Shaping an antibody Fv against a STAS/SEC14 domain protein

The surface our antibody covers is built from helices, a stretch of strand and nearby loops, largely toward the C-terminal end of a STAS/SEC14 domain-containing protein from Undibacterium. All the structures and binding effects here are computed, and none has been tested experimentally.

Here is the target: MKTVKNSTVQHAQGAFKQHGRVDMALRGKTISVQACGPFNLELMNALVALEGEFLSSHVGQGPFTEIVEFSGSVLASPEVMVGHAELLKMLKGAGLAHKATAYVIPAHLEGLAFMRPVAIKNYSALDWPFAIFDNLDEANLWIRDFA

And here is the starting Fv: VH: QVQLQESGPGLVKPSETLSLTCTVSGGSISSRRYWWGWIRQPPGKGLEWIGSINSNGNTDYNPSLKSRVTISVDTSKNQFSLKMNSMTAADTAVYYCARTGRYVLEDGTAKIFNPLDYWGQGTLVTVSS VL: QSALTQPPSVSGAPGQRVAISCTGSSAKIGKSNKAHWYQQLPRTAPKLLIYGSDKRPSGVPDRFSGSQSGTSASLVITGLQPEDEADYFCQSYISSLKAQVFGTGTKVTVL

Predicted starting complex, target first:
Amino acid sequence: MKTVKNSTVQHAQGAFKQHGRVDMALRGKTISVQACGPFNLELMNALVALEGEFLSSHVGQGPFTEIVEFSGSVLASPEVMVGHAELLKMLKGAGLAHKATAYVIPAHLEGLAFMRPVAIKNYSALDWPFAIFDNLDEANLWIRDFA
Amino acid sequence: QVQLQESGPGLVKPSETLSLTCTVSGGSISSRRYWWGWIRQPPGKGLEWIGSINSNGNTDYNPSLKSRVTISVDTSKNQFSLKMNSMTAADTAVYYCARTGRYVLEDGTAKIFNPLDYWGQGTLVTVSS
Amino acid sequence: QSALTQPPSVSGAPGQRVAISCTGSSAKIGKSNKAHWYQQLPRTAPKLLIYGSDKRPSGVPDRFSGSQSGTSASLVITGLQPEDEADYFCQSYISSLKAQVFGTGTKVTVL
């Protein structure tokens, strides 16, 4: 099994600091994502770049499943969530959508009430299998059904 | 309404291999929502889960039986099957197939429950020379 | 895997309340591992009675209820009826072993 690690820290751009951090690694056919919020637009721009590089370096190795573990906060501005929806649309149009995506969001994290309905809407609009869990063990079990 | 029906021999000689098939009707085995399981019950005793399979062929097995159990799926026939090697008198039991419910959404959050919500009628398998 | 522990039998007169316990380690019953309950009438297949510790499928009378606290689950039958005489099994899922486990079973006798 190969593990490949990338981070949004490597793609910092603009006059303002990124808020939060996203790290990606490939574990077999599952992309493991660690997302530490809160999230701002500068981070979203870095994420677009990171996603492009990550998938380009793995051309022909998909399709993948994806698990995103959130920590810190899931607060994100409306602009960030729109940007994320556009990223998903771009991936889907390019044939790079994952077979399924699971979010792991601890129930107490700040911003969950806004994040949950918006994320569900963004993925369902693309017929992209998606579910939110409050623990990693259940997310892993769910993801396994799509492997 | 989903229905499950076990089929196979009712008598197996010691040391031979049991082979059972479960036919699913009224629903599709290809649904990613469900797993499909085998459970057995020796006469007068409790229930023992043997193993489960999904439509992609992923399997989970009871660790105590894993070395001699194989479960397979044939989505084109809407069936899944059990093979159990090296049968002994202790394996005499009623064998059930069942559907495992997998997920429930609670306020937009998924929960894994794994209840066995539909069961076949069961088939008695006797191991005797 | 070791079975979930249930009392071997309980009994009650018609109209009474009986309770059946189901206990295990935190890996077997806890926040992430909800117990399910099955009724097995004589010479029949088990039937799902309660799932997710406290939910009733359609067609199960409301005299059956379930609860869960800590590493213990409980099935309660109120207004006990003669047709409730059956074997009752709890069940849960052990995620670390990817294994389903049943309780030892409880025979309910209606006096």
């Amino acid at each position: 099994m190969k593990t490949v690690k990338n981070s949004t820290v490597q793609h910092a751009q603009g006059a303002f600091k990124q808020h939060g951090r996203v790290d990606m690694a490939l574990r077999g056919k599952t992309i493991s994502v660690q997302a530490c919020g809160p999230f701002n637009l500068e981070l979203m721009n870095a994420l677009v770049a990171l996603e492009g590089e990550f998938l380009s370096s793995h051309v022909g190795q998909g399709p993948f499943t994806e698990i995103v573990e959130f920590s810190g906060s899931v607060l994100a501005s409306p602009e960030v969530m729109v940007g994320h929806a556009e990223l998903l649309k771009m991936l889907k149009g390019a044939g790079l959508a994952h077979k399924a995506t699971a979010y792991v969001i601890p129930a107490h994290l700040e911003g969950l009430a806004f994040m949950r309905p918006v994320a569900i809407k963004n993925y369902s609009a693309l017929d992209w299998p998606f579910a939110i869990f409050d623990n990693l063990d259940e997310a892993n079990l769910w993801i396994r059904d799509f492997a | 309404q989903v229905q499950l029906q076990e089929s196979g021999p009712g008598l197996v000689k010691p040391s031979e291999t049991l082979s059972l098939t479960c036919t699913v009707s009224g629903g599709s085995i290809s649904s990613r929502r469900y797993w499909w399981g085998w459970i057995r019950q020796p006469p007068g005793k409790g229930l023992e889960w043997i193993g489960s399979i999904n439509s992609n062929g992923n399997t989970d097995y009871n660790p105590s039986l894993k070395s001699r159990v194989t479960i397979s799926v044939d989505t084109s026939k809407n069936q899944f099957s059990l093979k159990m090697n090296s049968m002994t008198a202790a394996d005499t039991a009623v064998y059930y197939c069942a559907r495992t419910g997998r997920y429930v959404l609670e306020d937009g959050t998924a929960k894994i429950f794994n209840p066995l919500d539909y069961w076949g009628q069961g088939t008695l398998v006797t191991v005797s020379s | 895997q070791s079975a979930l522990t249930q009392p071997p039998s309980v009994s009650g007169a018609p109209g009474q309340r009986v309770a059946i316990s189901c206990t295990g380690s935190s890996a077997k019953i806890g926040k992430s591992n909800k117990a399910h309950w099955y009724q097995q009438l004589p010479r029949t297949a088990p039937k799902l009675l309660i799932y997710g510790s406290d939910k009733r499928p359609s067609g199960v009378p409301d005299r059956f209820s379930g609860s869960q606290s800590g590493t213990s689950a409980s099935l309660v039958i109120t207004g006990l009826q003669p047709e409730d005489e059956a074997d009752y099994f709890c069940q849960s899922y052990i995620s670390s072993l990817k294994a389903q486990v049943f309780g030892t079973g409880t025979k309910v006798t209606v006096l």

Numbering is sequential along each chain. Binder residues carry VH or VL, and the rest belong to the target. Each round is compared with the parent sequence, our best design up to that point.

We begin with VH A110→G/I112→L, both in CDR-H3. VH A110 hydrogen-bonds to I132, backbone to backbone, and rests on F133, while VH I112 lies against F133 and E138. With these mutations, affinity will probably decrease. The variant cannot be placed reliably on the target. Extra flexibility or a changed side-chain shape could be responsible.

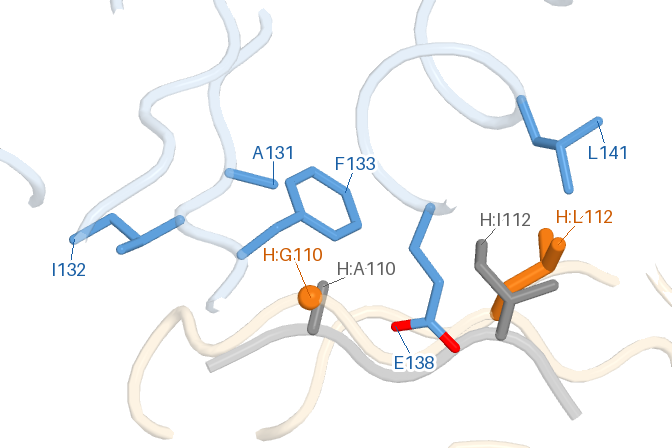
VH A110→G/I112→L with target residues A131, I132, F133, E138 and L141; in close-ups, old side chains are gray, new ones orange and the target's residues blue. Here and below, any dashes link polar atoms that lie close in one sampled model; the text goes by what most predictions agree on, which may be fewer bonds.

Round two is VH R32→F/G108→Y. The arginine leans on F146, and the glycine grazes R116, I120 and I132. Judged against the parent sequence, the predicted hold is far looser. No dependable binding mode emerges. A tyrosine may crowd the loop, though the lost arginine could matter too.

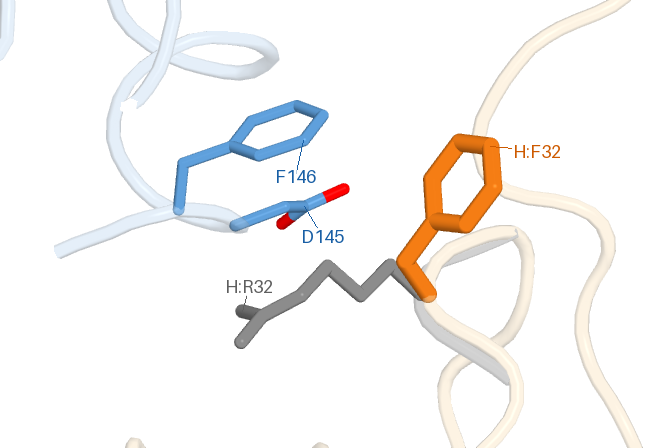
VH R32→F, laid onto the parent's pose, with D145 and F146.

Next comes VH R102→G/Y103→G. VH R102 forms a salt bridge with D145, and VH Y103 hydrogen-bonds to that same aspartate while lying on W142. In this variant, the modeled interaction is greatly weakened. Its position is uncertain, but adjacent glycines plausibly both strip away contacts and slacken the loop.

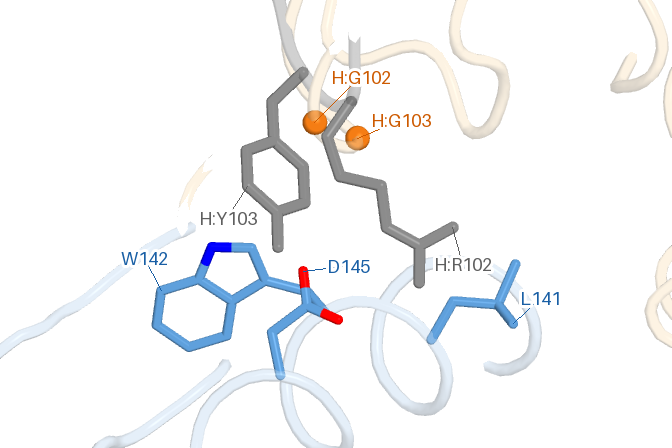
VH R102→G/Y103→G, laid onto the parent's pose, with L141, W142 and D145.

Round four combines VH D60→N/VL S32→G. The aspartate makes a salt bridge with R144, and the serine only brushes N135 and E138. Predicted binding is sharply diminished, and the complex is poorly defined. Asparagine keeps the shape but drops the charge, so I suspect the salt bridge, although the serine changes too.

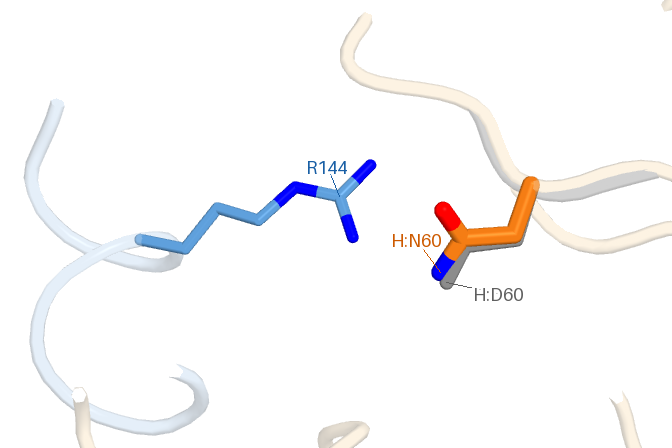
VH D60→N, laid onto the parent's pose, with R144.

Now take VH Y103→N/VL S32→G, replacing the tyrosine that meets W142 and D145 and the serine near N135 and E138. Under these mutations, computed affinity moves downward. We get no trustworthy pose. A small polar residue may be a poor neighbor for W142, but the VL mutation could also contribute.

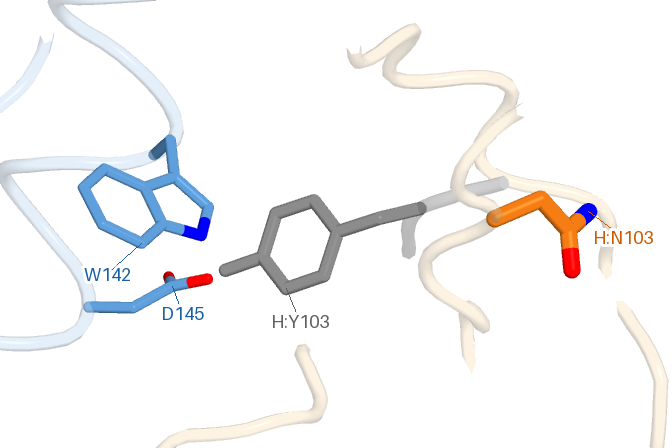
VH Y103→N with W142 and D145.

Round six is VH Y103→I/T109→I. The tyrosine again starts against W142 and D145, while the threonine hydrogen-bonds to R116 and touches F133. Here affinity will probably increase, by a large margin, and this becomes the parent sequence. VH I109 nestles against R116, I132, F133 and D134, VH I103 just reaches W142, and VL K98 gains contact with L141. Broader nonpolar contact seems to outweigh the lost hydrogen bonds, though we cannot credit either isoleucine alone.

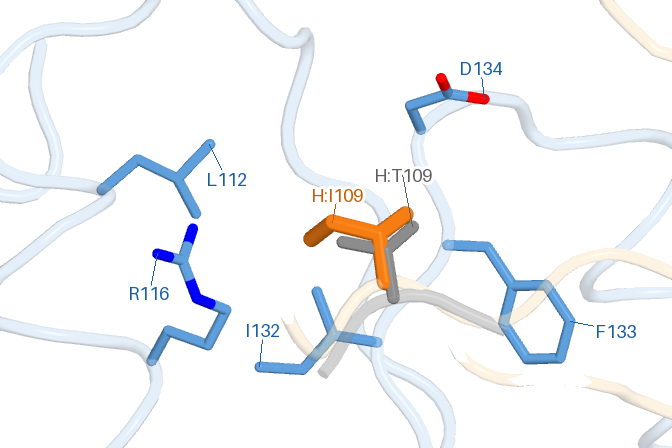
VH T109→I with L112, R116, I132, F133 and D134.

On that background we try VH R102→H/VL K98→F. The arginine pairs with D145 and hydrogen-bonds to the backbone of L141. The lysine lies on L141 and R144, and both residues put positive charge near R144. Against the parent sequence, the predicted grip is much looser. The variant finds no well-defined position. Histidine is shorter and mostly neutral, so losing the D145 salt bridge may cost more than any relief from repulsion, and the phenylalanine may fit badly.

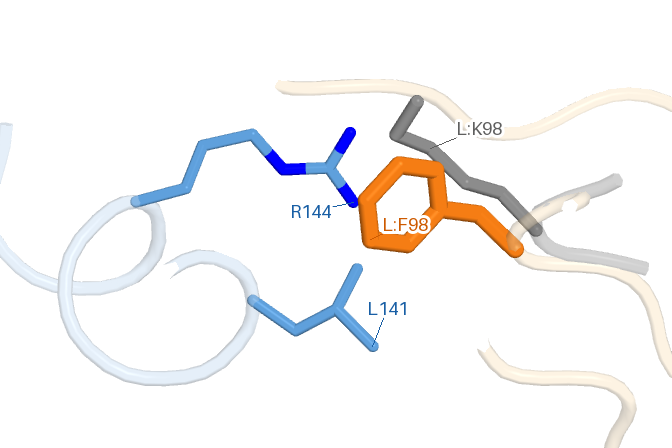
VL K98→F, laid onto the parent's pose, with L141 and R144.

Round eight is the single mutation VH D107→Y, at a residue whose backbone hydrogen-bonds to R116. The modeled interaction is weakened. The tyrosine makes no lasting target contact. Farther away, VH W35 loses its packing with D145, and VH N56 and VH N58 lose hydrogen bonds to the backbones of D145 and R144. A change in the loop may be shifting the whole Fv.

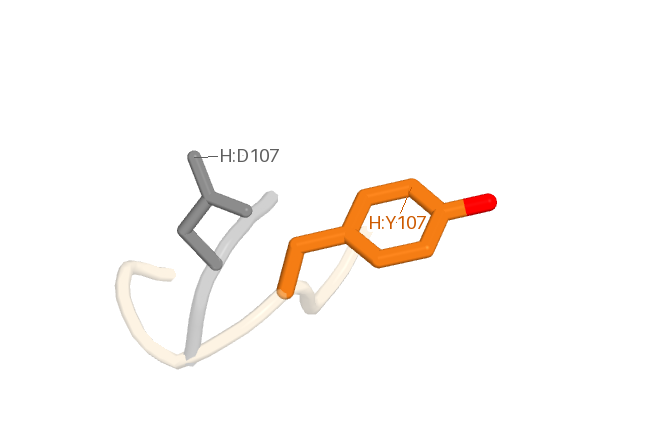
VH D107→Y, with no target residue near enough to be drawn.

Then comes VH A110→G by itself, at the alanine that pairs with the I132 backbone and touches F133. Predicted binding is greatly diminished, with no reliable pose. This time the cause is isolated, and it agrees with round one. Glycine can make the same backbone bond, so the methyl group probably matters, either by covering F133 or by restraining the loop.

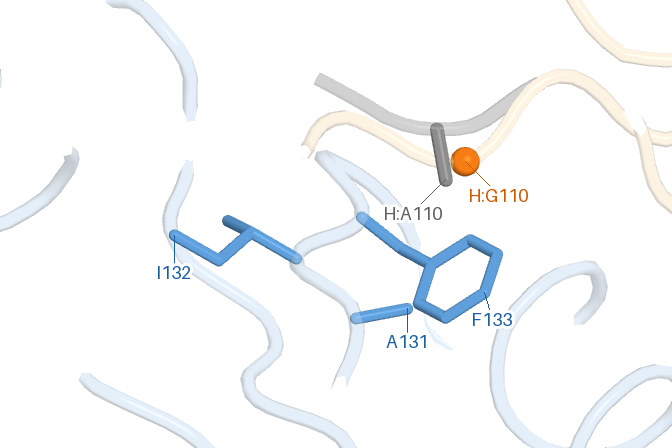
VH A110→G with A131, I132 and F133.

Round ten is VH D60→Q/I112→R. The aspartate pairs with R144. The isoleucine now sits among F133, E138, L141 and W142, and its backbone hydrogen-bonds to E138. With this pair, computed affinity moves steeply downward, and the binding mode is unresolved. Removing the acid echoes round four, while arginine brings charge into largely nonpolar surroundings. Either might explain it.

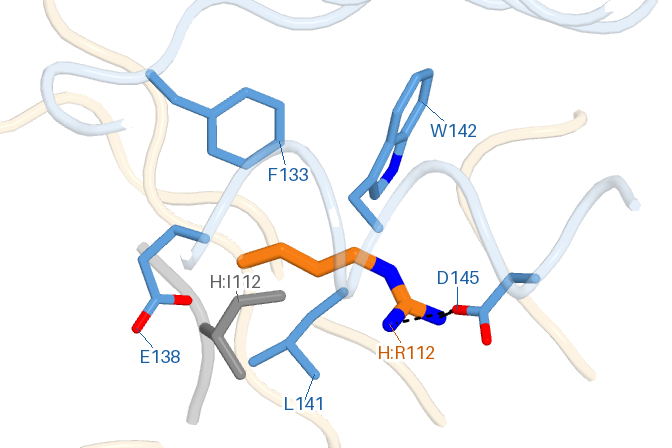
VH I112→R with F133, E138, L141, W142 and D145.

We turn to CDR-H1 with VH W35→R. The tryptophan lies against R144 and D145 and hydrogen-bonds to the latter. Affinity will probably increase, and the mutation enters the parent sequence. The arginine forms a salt bridge with D145, which apparently outweighs its closeness to R144. Its neighbors adjust as well. VH N54 gains a hydrogen bond to D145, and VH R32 gains one to the F146 backbone while approaching the like charge of K99. VH N56 and VH N58 give up bonds to the backbones of D145 and R144.

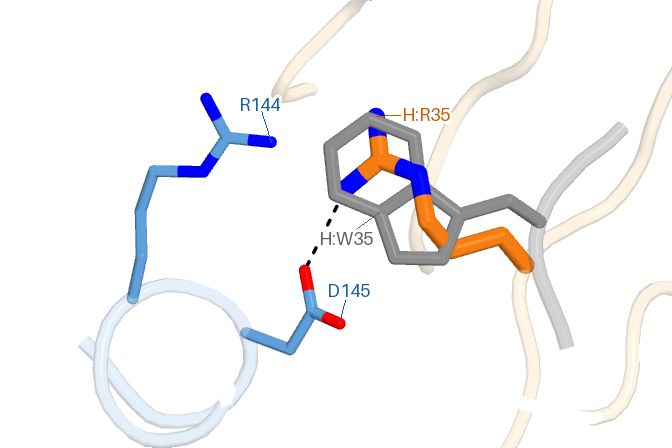
VH W35→R with R144 and D145.

Round twelve is VH N58→I/T100→V. At this stage the asparagine rests on R144 and hydrogen-bonds to it, while the threonine has no consistent target contact. Relative to the parent sequence, the predicted hold is firmer, so both mutations are carried forward. VH I58 stays against R144, and VH V100 remains out of contact. VL K98 no longer brings its charge close to R144, though VH R35 loses some packing with D145 and VH N54 loses its new bond. Isoleucine may suit the nonpolar parts of R144, or valine may steady CDR-H3; the contacts cannot decide.

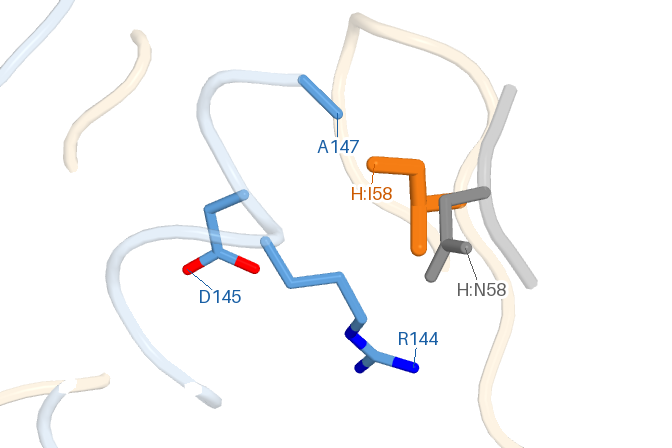
VH N58→I with R144, D145 and A147.

Next door we try VH T59→D, where the threonine only skims R144. The modeled interaction is essentially preserved, and the parent sequence stands. The aspartate also just skims R144, and VH I109 picks up contact with D134. No salt bridge forms, so the added charge presumably has little to work with.

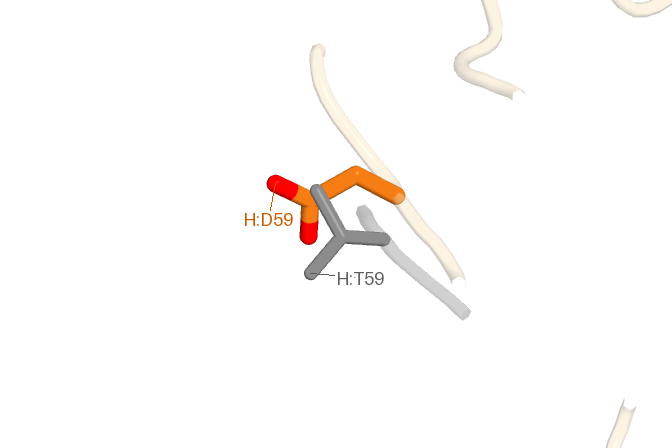
VH T59→D, with no target residue within drawing range.

Round fourteen is VH N56→L/K111→R. The asparagine hydrogen-bonds to the backbone of A147, and the lysine makes a salt bridge with D134. Predicted binding is about the same, and we keep the parent sequence. The leucine settles on F146, and the arginine pairs with E138 instead. VH I109 touches D134, and VL K98 again nears the charge of R144. This looks like an even exchange of contacts.

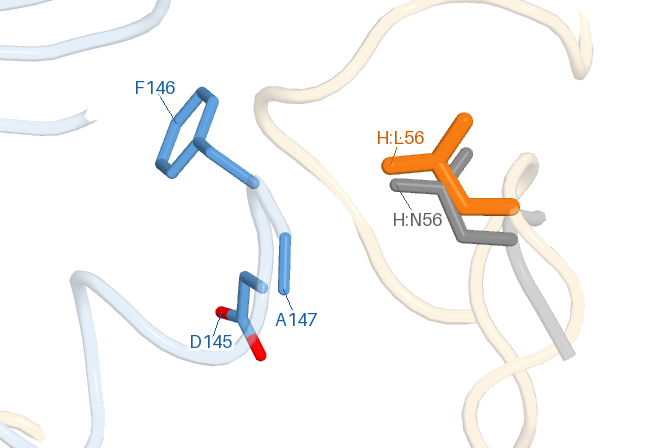
VH N56→L with D145, F146 and A147.

The best design overall is therefore the one from round twelve, carrying VH W35→R/N58→I/T100→V/Y103→I/T109→I. Its interface is modeled with confidence, and it is predicted to bind far better than the starting Fv.

Its sequence is: VH: QVQLQESGPGLVKPSETLSLTCTVSGGSISSRRYRWGWIRQPPGKGLEWIGSINSNGITDYNPSLKSRVTISVDTSKNQFSLKMNSMTAADTAVYYCARVGRIVLEDGIAKIFNPLDYWGQGTLVTVSS VL: QSALTQPPSVSGAPGQRVAISCTGSSAKIGKSNKAHWYQQLPRTAPKLLIYGSDKRPSGVPDRFSGSQSGTSASLVITGLQPEDEADYFCQSYISSLKAQVFGTGTKVTVL

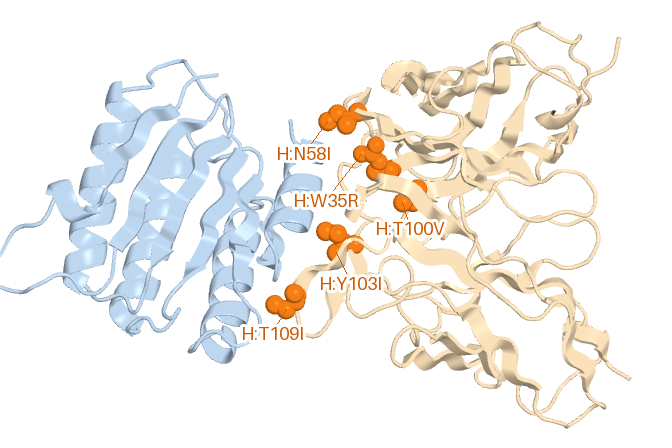
The final complex, with the target pale blue, the binder pale orange and side chains that differ from the start as orange spheres.

So what does this target want? Around I132, F133, L141 and W142, the predictions favor compact nonpolar side chains in CDR-H3: alanine at VH 110, with its backbone paired to I132, and isoleucines at VH 103, 109 and 112. The alanine is the one tested alone.

At R144 and D145, they favor complementary charges, with VH R35 and VH R102 facing D145, and VH D60 pairing with R144 while VH I58 lies alongside. The direct evidence is strongest for VH R35, since the others changed only in combination. VH 56, 59 and 111 appear more tolerant.

The predictions argue against glycine at VH 110 and tyrosine at VH 107. More tentatively, they discourage removing the charge at VH 60 or 102, tiny or small polar residues at VH 103, bulk at VH 108 and charge at VH 112.